# Designing a minibinder for a Bacteroidota tRNA-specific adenosine deaminase

Our target is tRNA-specific adenosine deaminase from Bacteroidota.

Target sequence: MTNNGFNNHEDNKQEPQQKKDEQFMRKALAEAEAAGEAGEIPIGAVIVCNDRIVSRAHNLTETLCDVTAHAEMQAITAAENFMGGKYLTDCTLYVTVEPCPMCAGAIGWAQIKRVVYGASDDKRGFHIYAPKALHPKAEVTAGVLEEECRTLMQEFFKGKR

Starting binder: DRERSLRTLERIIRKARRLAKKYPDSKELRKLVKEMEELLRKVAKMVRKGKGSDEEFMRLMFEIKKRFAVFISAFLILKEEEKEKQ

Here is the predicted structure of the unmutated complex.
Amino acid sequence: MTNNGFNNHEDNKQEPQQKKDEQFMRKALAEAEAAGEAGEIPIGAVIVCNDRIVSRAHNLTETLCDVTAHAEMQAITAAENFMGGKYLTDCTLYVTVEPCPMCAGAIGWAQIKRVVYGASDDKRGFHIYAPKALHPKAEVTAGVLEEECRTLMQEFFKGKR
Amino acid sequence: DRERSLRTLERIIRKARRLAKKYPDSKELRKLVKEMEELLRKVAKMVRKGKGSDEEFMRLMFEIKKRFAVFISAFLILKEEEKEKQ
């Protein structure tokens, strides 16, 4: 058996990555659901490093009376504490709704390697309004559990009319 | 205004205390609650006495909110681990 890297085709493992993404997004979605039940905007997030969740968070803008207390901001702060450093270069952020420009900027400053989101946000999403906010080498995957993430947001705001 | 901020901090720390009781063996949750309570006492003193710079007040507020983010994440991780054992 040869011990070189040329026989390990990383591209052949993409289906396992999609399944991992769905599993982690489902955990972020569970946090979003709990937030909605508590009267917070139902957006949840988890940060994963080396297949380990290092932080779990959800929107806390009502609880903290702080308009910047988005799920992503809370998750980044907690992950930095867990990791003992300010950079999350080997981490993936899973969030149920496309980050806004503020959060995309924070993700960029944290040098997060990869961002995965569920529902797109055509009104305030970073893809349209801050497309260069992420770290230049950051990877983005959209649409993971998109319908479930979108429906949760829609039902929450329908009840808030 | 400092009084509104103090009331918010009191509410979130009460919540942290209630949540920490669900995992009484967690040294991390206990430590975070204790640290937030110590910071809260400083904020309460500043509001009660009408003293202390705005910079110091804002720093204490930030330190509490930062610890609350860490606390909630640690709590949620423990909650998920408990569900996985069932």
């Amino acid at each position: 058996m040869t011990n070189n890297g040329f026989n390990n085709h990383e591209d052949n493992k993409q289906e396992p990555q999609q399944k991992k993404d769905e599993q982690f997004m489902r955990k972020a979605l569970a946090e979003a659901e709990a937030a909605g039940e508590a009267g917070e905007i139902p957006i949840g997030a988890v940060i994963v490093c080396n297949d380990r969740i290092v932080s779990r968070a959800h929107n806390l803008t009502e609880t903290l009376c702080d308009v910047t207390a988005h799920a992503e901001m809370q998750a980044i702060t907690a992950a930095e504490n867990f990791m003992g450093g300010k950079y999350l270069t080997d981490c993936t952020l899973y969030v149920t709704v496309e980050p806004c420009p503020m959060c995309a900027g924070a993700i960029g400053w944290a040098q997060i390697k990869r961002v995965v989101y569920g529902a797109s946000d055509d009104k305030r999403g970073f893809h349209i309004y801050a497309p260069k906010a992420l770290h230049p080498k950051a990877e983005v995957t959209a649409g993971v559990l998109e319908e479930e993430c979108r429906t949760l947001m829609q039902e929450f705001f329908k009840g808030k009319r | 205004d400092r009084e509104r901020s103090l009331r918010t901090l009191e509410r979130i720390i009460r919540k942290a205390r209630r949540l920490a009781k669900k995992y009484p063996d967690s040294k991390e949750l206990r430590k975070l609650v204790k640290e937030m309570e110590e910071l809260l006492r400083k904020v309460a003193k500043m509001v009660r006495k009408g003293k202390g710079s705005d910079e110091e007040f804002m720093r204490l507020m930030f330190e509490i909110k930062k610890r609350f983010a860490v606390f909630i994440s640690a709590f949620l991780i423990l909650k998920e681990e408990e569900k996985e054992k069932q």

Every structure and outcome here is computed, with designs judged at their predicted interfaces rather than measured.

## 1. R11E+I12T+I77V

What R11E+I12T+I77V does to predicted binding, relative to our starting incumbent, is reduce it sharply. In the binder's first helix, R11 hydrogen-bonds to the backbone of target T63, while I12 rests against target T63 and L64. In its third helix, I77 leans on target R56. The variant cannot be placed reliably, so we can only infer a cause: glutamate cannot donate that hydrogen bond, and threonine and valine offer less nonpolar surface.

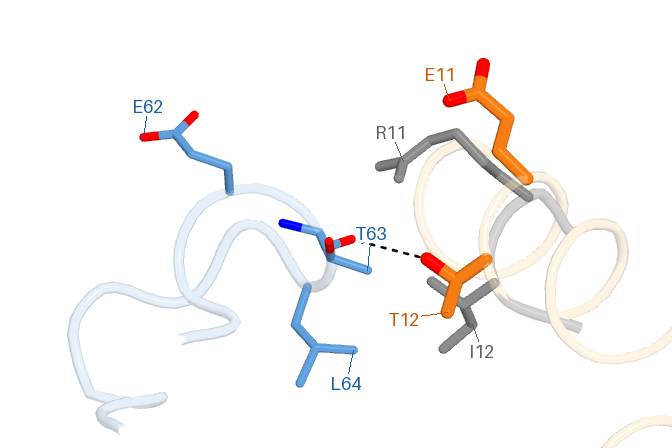
Binder edits I12T and R11E beside target E62, T63 and L64, with old side chains gray, new ones orange and target residues blue. Only one of the repeated predictions is pictured each time, with dashes for its possible hydrogen bonds; the text follows the consensus of the predictions, so the two can differ.

## 2. R11K+K65W+A69L+E80D

If we make R11K+K65W+A69L+E80D, binding is predicted to be far poorer. The variant has no dependable placement, but look at what it disturbs. Tryptophan cannot keep binder K65's salt bridge to target D66, and leucine may be too large where binder A69 meets helical target residues Q74 and T77. The other edits preserve charge but alter reach.

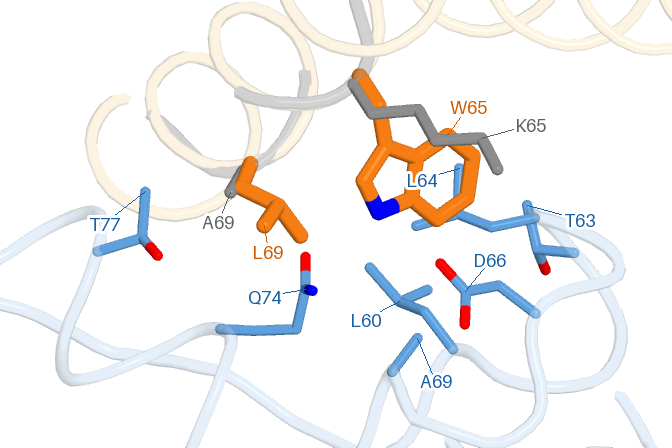
A69L and K65W, overlaid on the earlier design's pose, near target L64, D66, Q74 and T77.

## 3. K15R+F68Y+L76I+E84A

Next we assess K15R+F68Y+L76I+E84A, whose predicted binding is much weaker than the incumbent's. Binder F68 nestles against target L60, T63 and L64, a largely nonpolar patch that may not welcome tyrosine's hydroxyl. Alanine also removes the charge pairing binder E84 with target K27. With the variant's position uncertain, neither explanation is established.

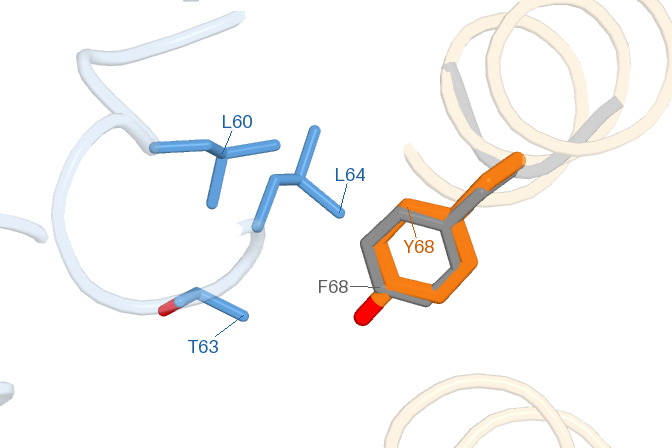
F68Y beside target L60, T63 and L64.

## 4. T8Y+I12M+S73T+L76S

The T8Y+I12M+S73T+L76S variant's predicted grip is far looser than before, and no trustworthy complex emerges. Binder T8 and I12 both lie against target L64, where longer side chains may not fit. Binder S73 sits against a target strand, touching S55 and hydrogen-bonding to the R56 backbone, so an added methyl could crowd it. We cannot separate these effects from that of shrinking binder L76, which contacts target E31 and R56.

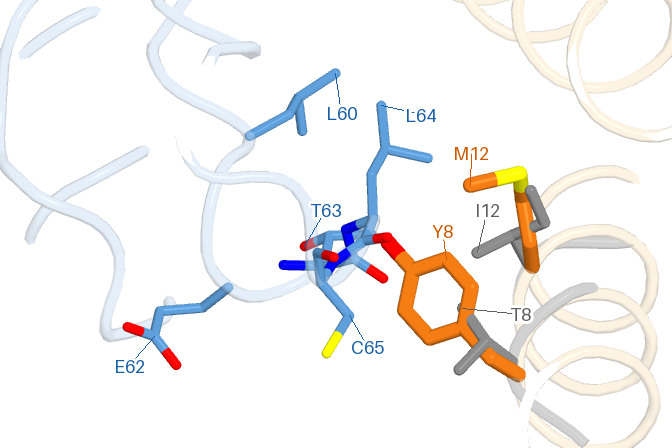
T8Y and I12M, overlaid on the earlier design's pose, near target L60, T63, L64 and C65.

## 5. T8I+I12W+K15Q

The T8I+I12W+K15Q variant probably binds much worse, according to the prediction. All these edits lie in the first helix, facing target T63 and L64, and the resulting arrangement is unresolved. Binder K15 only grazes T63, so my suspicion falls on the added bulk at positions 8 and 12, especially tryptophan.

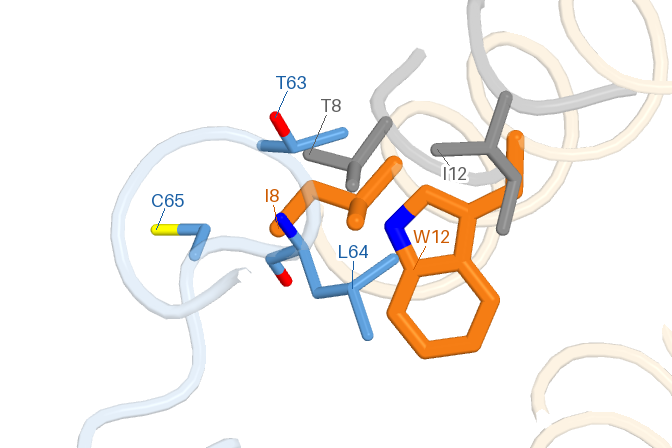
I12W and T8I beside target T63, L64 and C65.

## 6. T8E+R11L+I12E+F68I

Introducing T8E+R11L+I12E+F68I decreases predicted affinity. Here we can inspect the new contacts. Binder E8 merely brushes the target, L11 loses the backbone hydrogen bond, and E12 keeps target T63 but lets go of L64. Binder I68 retains only L64, although binder I72 picks up target L60. Putting charges beside a leucine while removing an aromatic ring plausibly weakens this patch.

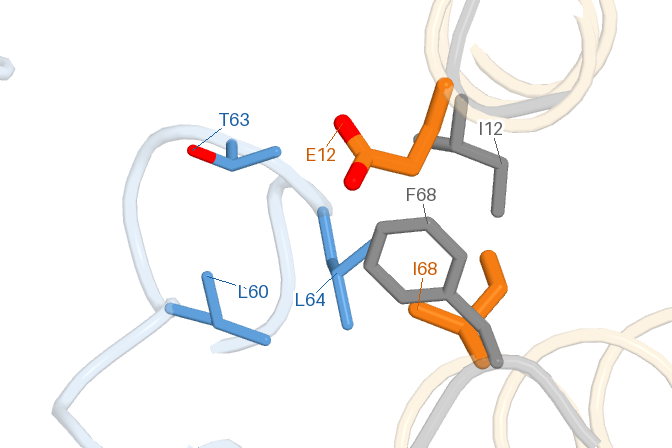
F68I and I12E beside target L60, T63 and L64.

## 7. R11P+S73A+E80Q

What R11P+S73A+E80Q does to modelled binding is reduce it greatly. No convincing bound structure results, and each edit is a suspect. Proline can disrupt the first helix, and alanine lacks the hydroxyl that binder S73 offers the target's R56 backbone. Glutamine cannot reproduce binder E80's salt bridges to target K27 and R56.

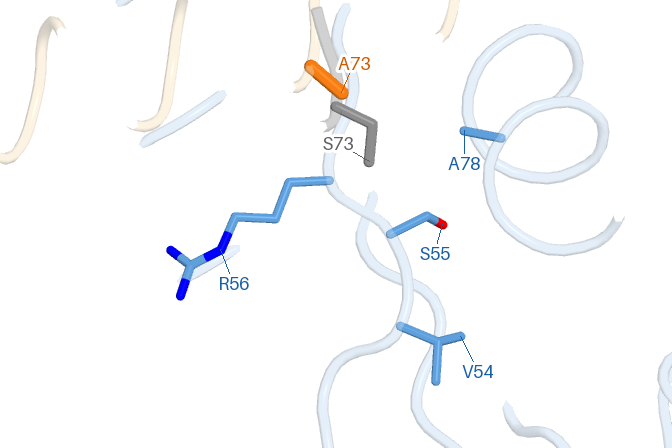
S73A beside target V54, S55, R56 and A78.

## 8. R11S+K65N+F68Q

If R11S+K65N+F68Q is made, predicted binding is much poorer, with no reliable geometry to examine. Serine probably cannot reach target T63 as arginine does, asparagine has no charge for target D66, and glutamine is a polar substitute for the ring against target L60 and L64. Our incumbent is still the starting design.

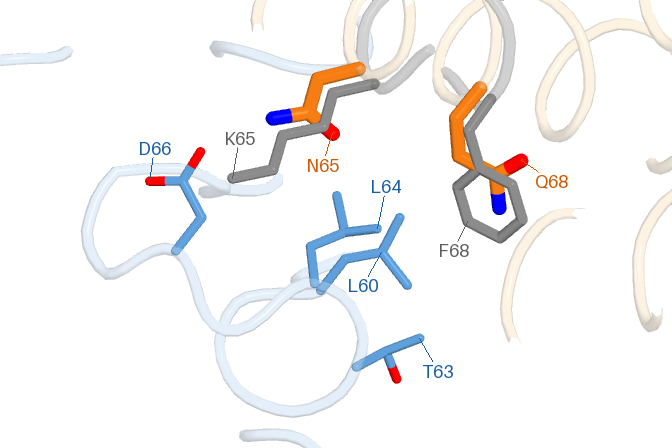
K65N and F68Q beside target L60, T63, L64 and D66.

## 9. L76S

Now we assess L76S alone, and its predicted binding is stronger than the incumbent's. In the third helix, leucine simply lies against target E31 and R56. Serine hydrogen-bonds to both and stays snug against R56, although binder F68 slips off target T63. A small hydroxyl apparently suits these charged neighbours better than a hydrocarbon does.

Notice that this same edit was part of variant 4, whose other edits masked its value. We carry L76S forward.

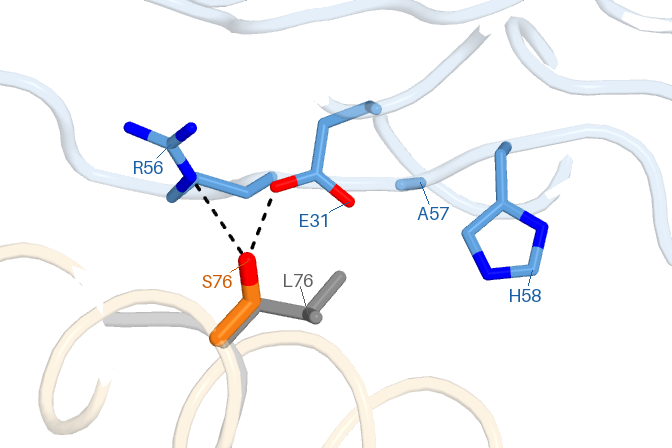
L76S beside target E31, R56, A57 and H58.

## 10. R4Q+M58G+E80D

The R4Q+M58G+E80D variant's modelled grip is tighter than before. Binder positions 4 and 58 make no lasting target contact with either side chain. The shorter D80 keeps the salt bridges to target K27 and R56 and now also nestles against K27, while binder S76 loses its hydrogen bond to R56. A closer fit of the acid may explain the gain, but no variant isolates it. All three edits join the incumbent.

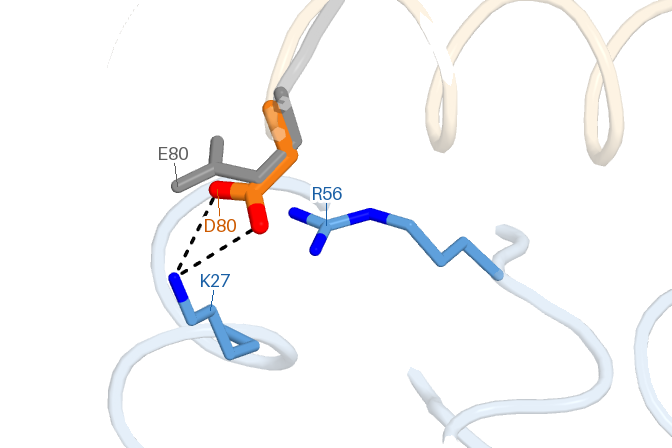
E80D beside target K27 and R56.

## 11. R11I+I72V+D80E+E84Y

The R11I+I72V+D80E+E84Y variant probably binds worse, going by the model. Binder I11 loses the hydrogen bond to target T63, and Y84 trades a salt bridge with target K27 for a hydrogen bond. E80 gives up the close fit against K27, while position 72 still only skims the target. Binder S76 regains its bond to target R56, but that apparently does not compensate. We keep the incumbent.

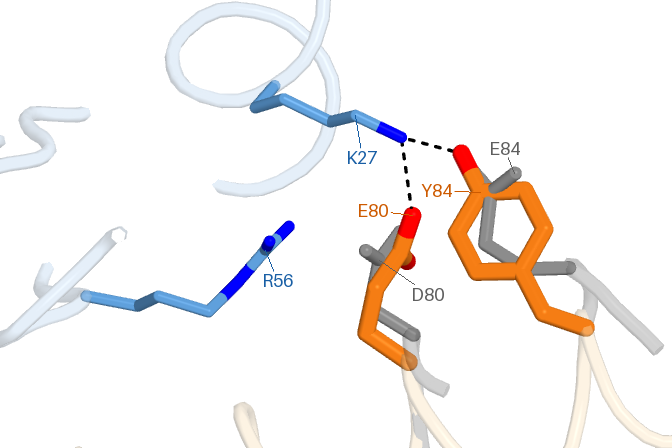
D80E and E84Y beside target K27 and R56.

## 12. T8N+F68L+S73Q+E84W

Introducing T8N+F68L+S73Q+E84W sharply decreases predicted affinity and leaves the binder's placement uncertain. Glutamine may be too long for serine's spot against the target strand, and tryptophan cannot form a salt bridge with target K27. Asparagine and leucine also reshape the surface that meets target L64.

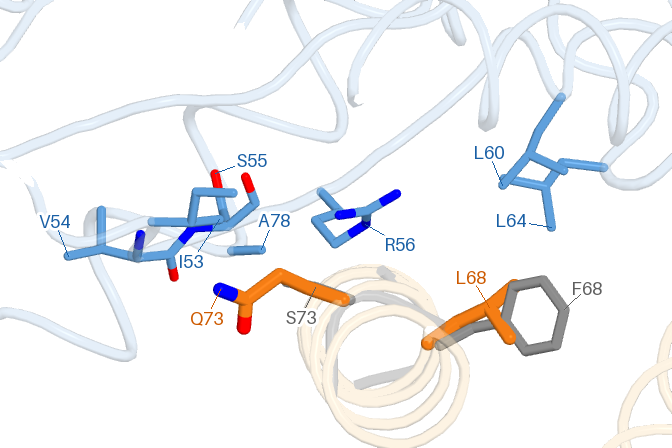
S73Q and F68L, overlaid on the earlier design's pose, near target S55, R56, L60 and L64.

## 13. I12V+K22D+F75W+K83R

What I12V+K22D+F75W+K83R does to predicted binding is improve it. Binder V12 keeps isoleucine's contacts with target T63 and L64, while D22 and W75 stay clear of the target. Binder R83 approaches target R56, a pairing of like charges that we would normally avoid. Elsewhere, binder A69 firms up against target Q74, and S76 recovers its hydrogen bond to R56. Those shifts may help, but the edited residues' own contacts do not explain the gain. This variant becomes the incumbent.

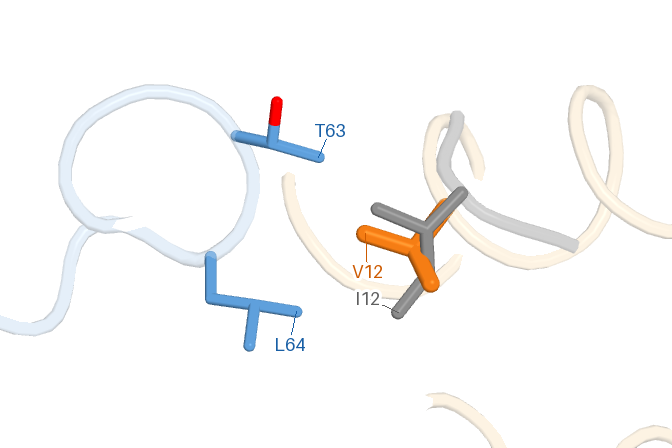
I12V beside target T63 and L64.

## 14. M61V

If M61V is made, predicted binding is comparable. Neither methionine nor valine at this third-helix position maintains contact with the target, which probably explains the indifference. The incumbent stays.

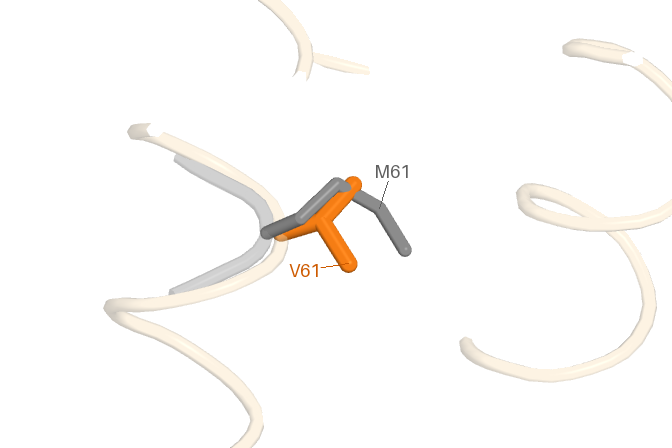
M61V, with no target residue near enough to draw.

## 15. K15F+K66E+S73D+E84A

We assess K15F+K66E+S73D+E84A, and its predicted binding is far weaker than the incumbent's. Without a credible complex, we reason from the old contacts. The edits put a ring where binder K15 grazes target T63, reverse the charge where binder K66 meets target T77, and remove the salt bridge to target K27. Aspartate at position 73 also presses a charge against the target strand, which may be costly.

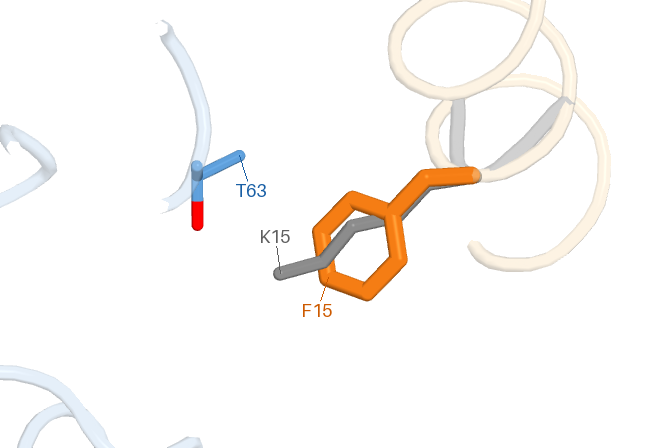
K15F, overlaid on the earlier design's pose, beside target T63.

## What this target wants

The best design is variant 13, carrying R4Q, I12V, K22D, M58G, F75W, L76S, E80D and K83R. It is predicted to bind far better than the start, with a confidently modelled interface.

Final binder: DREQSLRTLERVIRKARRLAKDYPDSKELRKLVKEMEELLRKVAKMVRKGKGSDEEFGRLMFEIKKRFAVFISAWSILKDEEREKQ

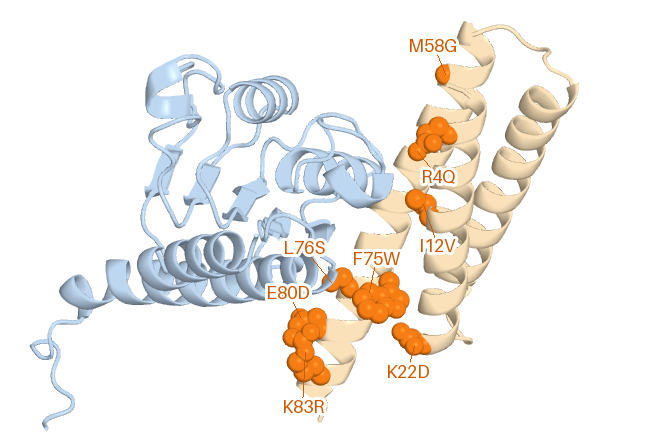
The final complex, with the target pale blue, the binder pale orange and side chains that differ from the start as orange spheres.

Around target L60, T63 and L64, the predictions favor modest, branched side chains in the first helix, T8 and V12 or I12, together with F68 from the third. They also favor keeping binder R11, although its hydrogen bond is not among the final design's contacts.

Along the third helix, they favor a positive K65 opposite target D66, a small A69 against target Q74 and T77, and serine at 73 against the target strand. Binder K66, V70 and I77 add contacts with target T77, N81 and R56, respectively. Further along, the preference is for polar partners: S76 for target E31 and R56, D80 for target K27 and R56, and E84 for K27.

The predictions argue against bulk or charge at binder positions 8 and 12, replacing F68 or S73, and giving up the salt bridges. Treat those warnings as inferences from combined edits. The one gain we can assign to a single edit is L76S, which gives the target's charged side chains a small hydrogen-bonding partner.